# Designing a minibinder against a GIY-YIG domain-containing protein

How does a small helical protein complement a surface that mixes positive charges, negative charges, polar groups and exposed hydrophobic side chains? Covering a nonpolar patch usually pays, but covering a polar group costs it its water, and the binder must offer something in return. This site on a GIY-YIG domain-containing protein poses that problem to a minibinder of 63 residues.

Target sequence: MNYLVYILTNEYRTTIYIGITNNIQRRLDQHHFDSINAKKSFAGKYNCIYLVYYEVYDNPDTAIAREKELKKWRREKKNDLISSFNPCWKTLNNEVF

Starting binder: MSAKEEMIQRINNADRELSVLLSIALAQYYKDKGKAEAYGDIVRRLYEALDSLEEILMKVLML

Predicted starting complex, target first:
Amino acid sequence: MNYLVYILTNEYRTTIYIGITNNIQRRLDQHHFDSINAKKSFAGKYNCIYLVYYEVYDNPDTAIAREKELKKWRREKKNDLISSFNPCWKTLNNEVF
Amino acid sequence: MSAKEEMIQRINNADRELSVLLSIALAQYYKDKGKAEAYGDIVRRLYEALDSLEEILMKVLML
């Protein structure tokens, strides 16, 4: 069973969301649904639906620890991580499936 | 079977049942435009329930 630590962004790449899931397609579908239908949710408020970064783990405790670590980073460090993985910040939603 | 193993099995069963319910609610959300707001609320709550179940599973796996 795979656990993804993932980062979403909005169309303008100005806001990011960090999450963890064992079902990335369902979670991306949820964020997309919320962007249209749940304006009080983070996805509805900020339209963060574009996957730009992910890490894959087979162990949940390592994935959980990594997500917590990334959430504590300054935004510039998060941006550097994304850029080293995905220099153009292109949308990866179709690549995980 | 250990308690951990039984919890994992029951969580996976619950995920399957909620996923089926989510599929039904999504189909109705798109089909029944007169009740789209109500079905949309149900879909959103089912996504939240499945998200919580994922979190519970991750905690159980760490036992």

All structures and outcomes here are computed, and none has been tested experimentally.

Initially, the binder's first helix meets target Arg26, Phe33 and Asn37, while its second runs from target Phe33 past Thr21 to Tyr3 and Asp61. Each round mutates the template, meaning the best design so far, and only an improvement replaces it.

## 1. Position 54

What happens with leucine in place of Glu54, on the binder's second helix? Predicted binding is about the same, so the template stays. Glutamate hydrogen-bonds to target Thr21 and the Asn22 backbone and forms a salt bridge with Arg27. Leucine keeps only the packing against Thr21 and Asn22. Perhaps those polar bonds earn little more than it costs to strip water from a carboxylate.

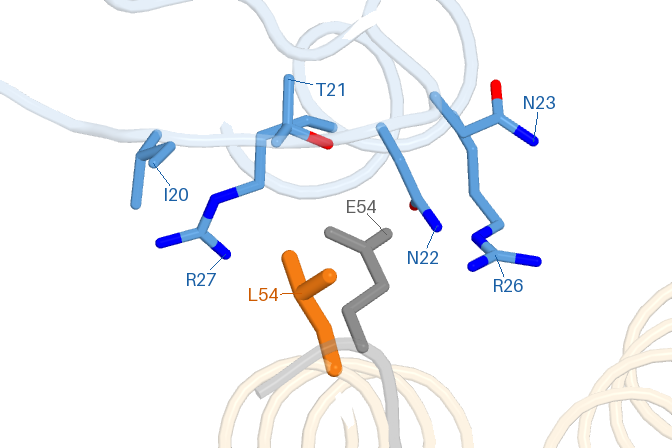
Leucine (orange) in place of binder Glu54 (gray), with target residues including Thr21, Asn22 and Arg27 in blue. The close-ups each come from a single predicted structure, whose polar contacts are dashed; the description keeps to bonds found in a majority of the models.

## 2. Position 15

And glycine in place of Asp15, on the first helix? Predicted binding is far weaker, and aspartate stays. It forms a salt bridge with target Arg26, whereas the glycine variant cannot be placed reliably on the target. Both the missing charge and glycine's tendency to loosen helices could contribute.

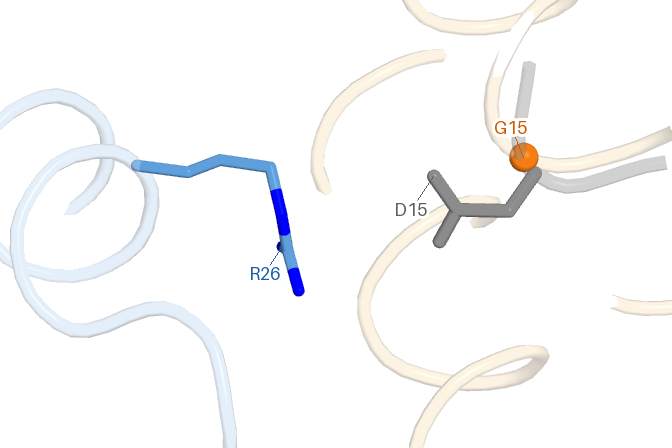
Glycine in place of binder Asp15, with target Arg26.

## 3. Position 61

What does glutamate do in place of Leu61, near the end of the second helix? The modelled interface improves, and this becomes the template. Leucine rests against target Tyr3 and Pro60, while glutamate hydrogen-bonds to Tyr3. A tyrosine offers a hydroxyl as well as a ring, and a partner for that hydroxyl seems to suit this spot.

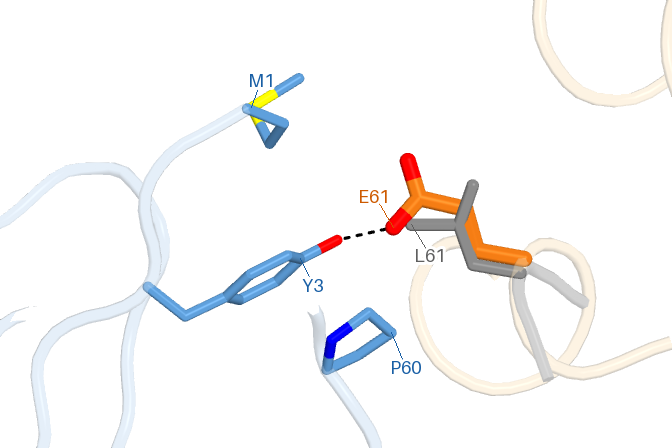
Glutamate in place of binder Leu61, with target Met1, Tyr3 and Pro60.

## 4. Position 15

How does leucine fare in place of Asp15? It scores far below the template and is dropped. Leucine finds no lasting contact to replace the salt bridge with target Arg26. Binder Ser19 also loses its hydrogen bond to that arginine, and binder Glu54 its bridge to target Arg27. Since leucine forms helices readily, the lost carboxylate is the likelier common cause here and with glycine.

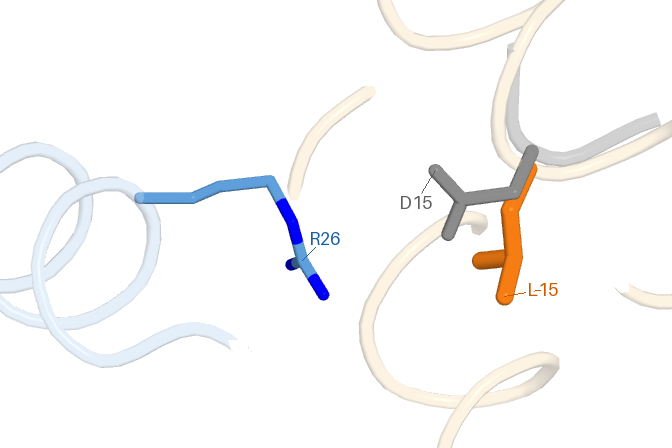
Leucine in place of binder Asp15, with target Arg26.

## 5. Position 54

What follows from glutamine in place of Glu54? The calculation has no clear preference, so glutamate remains. Glutamine gives up the salt bridge with target Arg27, keeps the hydrogen bonds to Thr21 and the Asn22 backbone, and adds another to the Ile20 backbone. As with leucine, the charge appears dispensable.

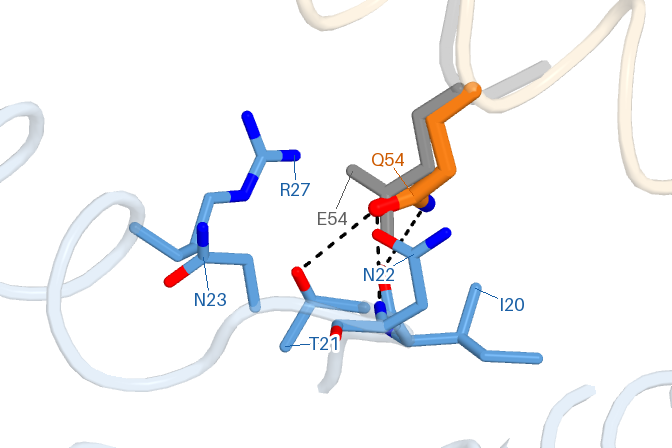
Glutamine in place of binder Glu54, with target Ile20, Thr21, Asn22 and Arg27.

## 6. Position 47

What about leucine in place of Tyr47, on the second helix? The mutation is predicted to weaken binding greatly and is discarded. Tyrosine lies against target Arg26, Gln30 and Phe33; with leucine, the binder's position becomes uncertain. A broad aromatic ring probably spans this surface in a way that a shorter, branched chain cannot.

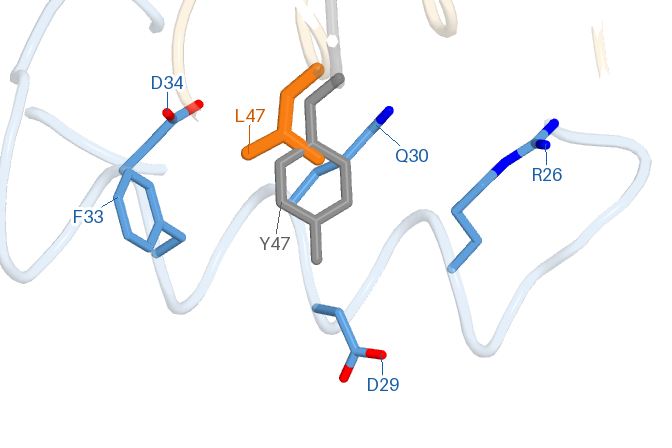
Leucine in place of binder Tyr47, with target Arg26, Gln30 and Phe33.

## 7. Position 58

How does leucine in place of Met58 compare? It is disfavored by the calculation, and methionine stays. From the second helix, methionine reaches a hydrophobic patch made of target Tyr3, Ile20, Pro60 and Ile64. Leucine touches only Tyr3. The side chains are similar in size, so reach and flexibility probably make the difference.

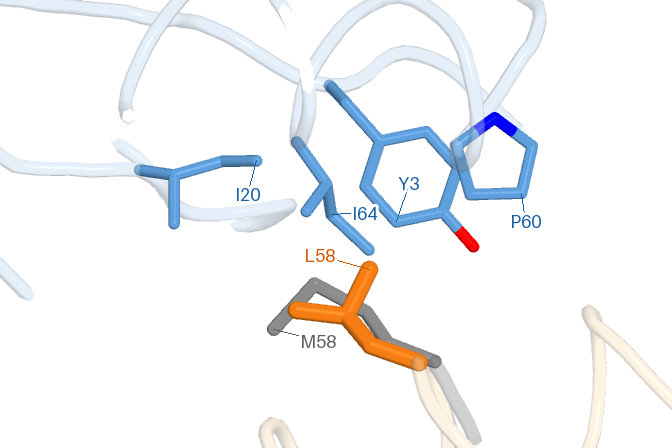
Leucine in place of binder Met58, with target Tyr3, Ile20, Pro60 and Ile64.

## 8. Position 62

What comes of glutamate in place of Met62, at the tip of the second helix? The modelled interface deteriorates, leaving the template as it is. Both side chains lie against target Asp61, but glutamate brings a negative charge close to another. Repulsion is the natural explanation.

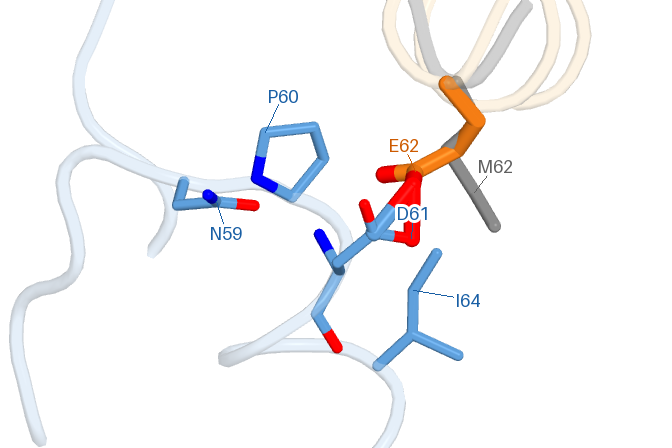
Glutamate in place of binder Met62, with target Pro60, Asp61 and Ile64.

## 9. Positions 51 and 62

What if the second helix takes both asparagine in place of Asp51 and arginine in place of Met62? Predicted binding is stronger, and both mutations enter the template. Arginine keeps the packing against target Asp61 and adds a salt bridge to it. Asparagine trades a salt bridge with target Arg27 for hydrogen bonds to Arg27 and Gln30. The new charge pair fits the lesson of round 8, but the mutations arrive together, so neither can claim the gain alone.

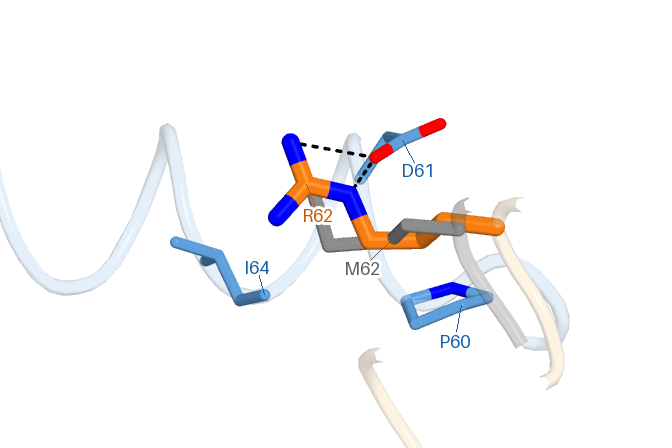
Arginine in place of binder Met62, with target Pro60, Asp61 and Ile64.

## 10. Positions 50 and 54

And isoleucine in place of Leu50, together with glutamine in place of Glu54? The pair scores below the template and is set aside. Isoleucine, on the second helix, touches target Arg26 as leucine does. Glutamine forfeits the salt bridges that glutamate now makes with target Arg26 and Arg27, and binder Asn51 loses its hydrogen bond to Arg27. Glutamine's earlier neutrality casts suspicion on isoleucine, a poorer helix former, but the template has since changed and the cause remains open.

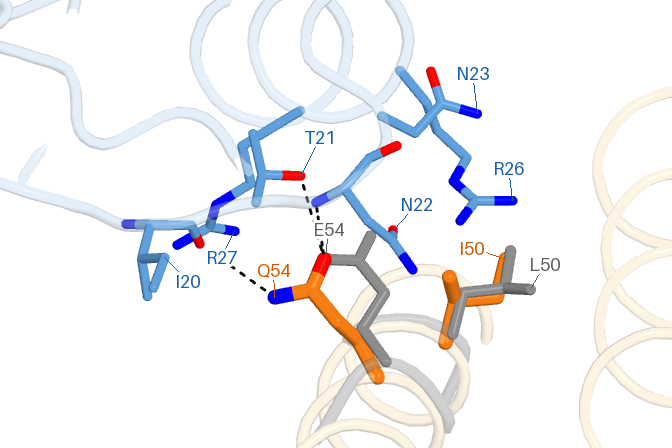
Isoleucine and glutamine in place of binder Leu50 and Glu54, with target Thr21, Asn22, Arg26 and Arg27.

## 11. Position 26

What is the effect of lysine in place of Leu26, on the binder's first helix? It scores about level with the template and is not kept. Leucine leans on target Phe33, while lysine only grazes target Asp29. This particular contact with Phe33 seems to contribute little.

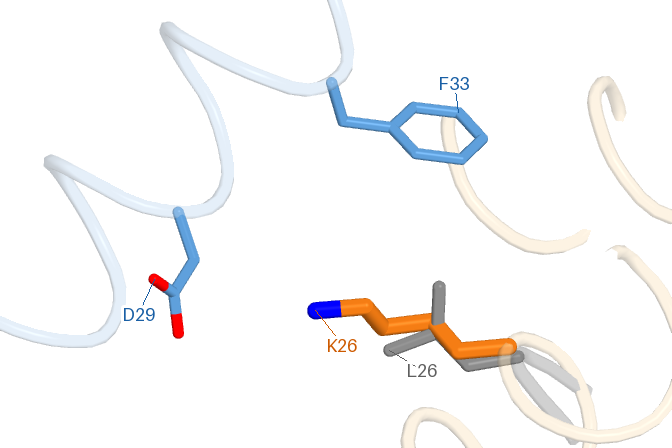
Lysine in place of binder Leu26, with target Asp29 and Phe33.

## 12. Position 54

How does histidine do in place of Glu54? The modelled interface deteriorates sharply, and the template stands. Histidine sits against target Thr21 and Asn22 and hydrogen-bonds to Asn22, but the salt bridges and the hydrogen bond to Thr21 disappear. Leucine lacks those too, without penalty in round 1, so an awkward fit of the rigid ring may matter more.

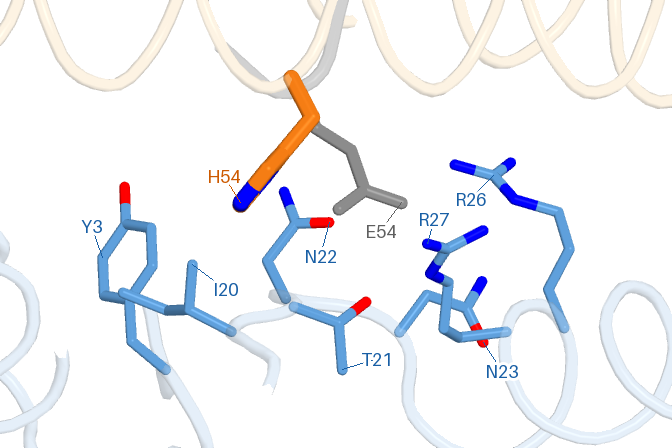
Histidine in place of binder Glu54, with target Thr21, Asn22, Arg26 and Arg27.

## 13. Position 54

What about tryptophan in place of Glu54? It is strongly disfavored by the calculation and is dropped. Tryptophan covers target Ile20, Thr21 and Asn22 and hydrogen-bonds to Asn22, while giving up the salt bridges. These contacts do not readily explain so large a loss, though a bulky ring may again be hard to accommodate.

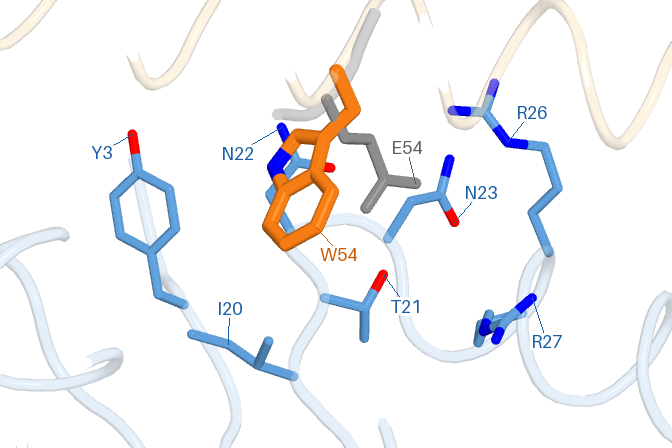
Tryptophan in place of binder Glu54, with target Ile20, Thr21 and Asn22.

## 14. Position 54

And methionine in place of Glu54? This mutation is predicted to strengthen binding and joins the template. Glutamate's polar bonds vanish, but methionine settles against target Tyr3, Ile20, Thr21 and Asn22, and binder Glu61 gains packing with target Tyr3 and Pro60. A slender, flexible chain can plausibly reach the hydrophobic patch without a ring's bulk. Binder Asn51 loses its hydrogen bond to target Arg27, as it does with histidine and tryptophan, so that loss cannot distinguish these outcomes.

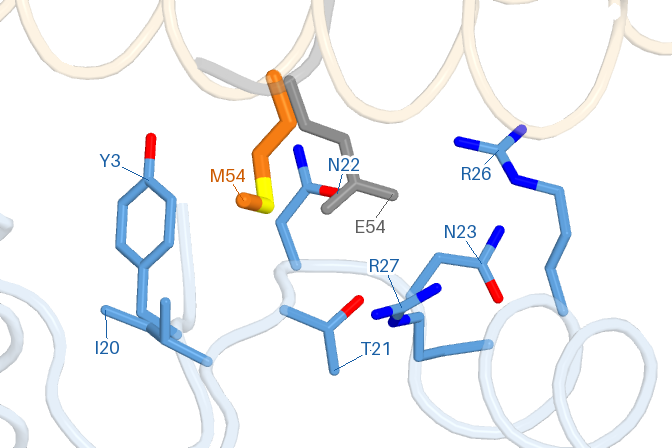
Methionine in place of binder Glu54, with target Tyr3, Ile20, Thr21 and Asn22.

## 15. Position 26

What happens with proline in place of Leu26? Predicted binding is weaker, so leucine stays. The contact with target Phe33 goes, and proline makes no consistent contact of its own. Because lysine gives up Phe33 at little cost, the likelier cause is the backbone: proline lacks an amide hydrogen and tends to kink helices.

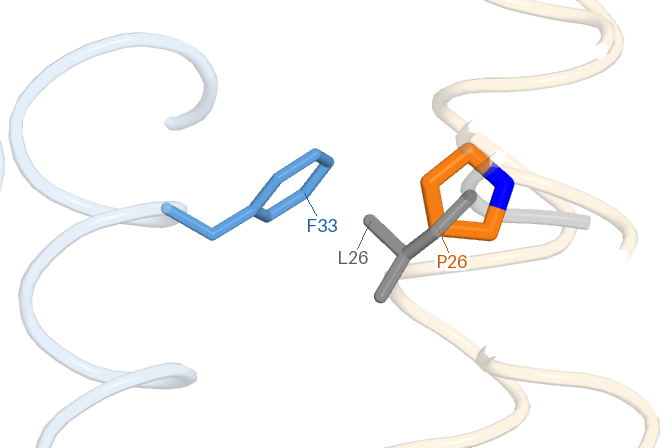
Proline in place of binder Leu26, with target Phe33.

## 16. Position 58

How does phenylalanine fare in place of Met58? It scores below the template and is not adopted. The ring retains target Tyr3, Ile20 and Ile64 but exchanges Pro60 for Asn22. Meanwhile binder Met54 loses contact with target Ile20, and binder Glu61 its packing against target Tyr3. The ring appears to crowd its neighbors.

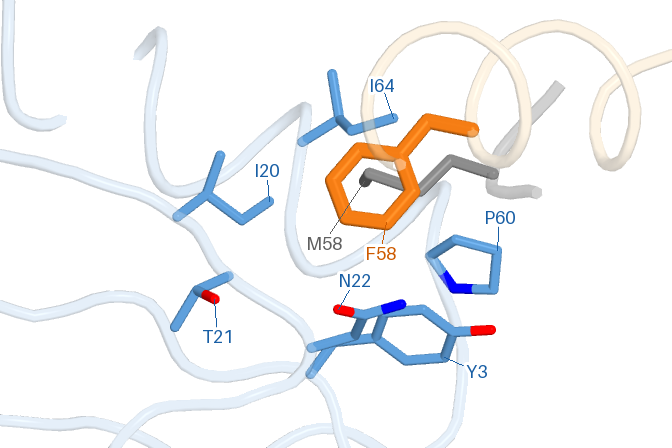
Phenylalanine in place of binder Met58, with target Tyr3, Ile20, Asn22, Pro60 and Ile64.

## 17. Position 54

What does serine do in place of Met54? Predicted binding is much weaker, and methionine remains. Serine hydrogen-bonds to target Asn22 but loses all the packing against Tyr3, Ile20, Thr21 and Asn22. It is probably too short to fill this space.

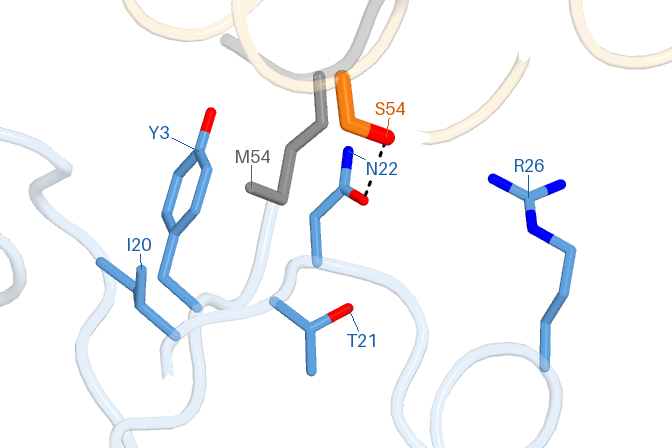
Serine in place of binder Met54, with target Tyr3, Ile20, Thr21 and Asn22.

## The resulting design

The best design is the template from round 14, which scores far above the start. It carries asparagine in place of Asp51, methionine in place of Glu54, glutamate in place of Leu61 and arginine in place of Met62.

Final binder: MSAKEEMIQRINNADRELSVLLSIALAQYYKDKGKAEAYGDIVRRLYEALNSLMEILMKVERL

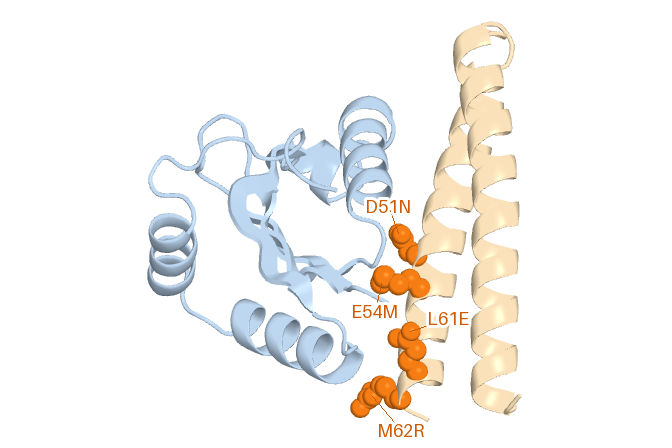
The whole final complex, with the target pale blue, the binder pale orange and the mutated side chains as orange spheres.

## What does this target want?

The predictions favor keeping binder Asp15, a carboxylate facing target Arg26, and binder Tyr47, an aromatic ring across target Arg26, Gln30 and Phe33. Every replacement tried at either position is very costly.

Around target Tyr3 and Ile20, they favor long, flexible, nonpolar side chains, with methionine the best tried at both binder positions 54 and 58. Nearby, they favor binder Glu61 as a hydrogen-bond partner for target Tyr3. Binder Arg62, opposite target Asp61, and binder Asn51, beside target Gln30, are supported only as a pair.

On the binder, the calculations argue against rings or a very short side chain at 54, leucine or phenylalanine at 58, a negative charge at 62, and proline at 26, a position that does tolerate lysine.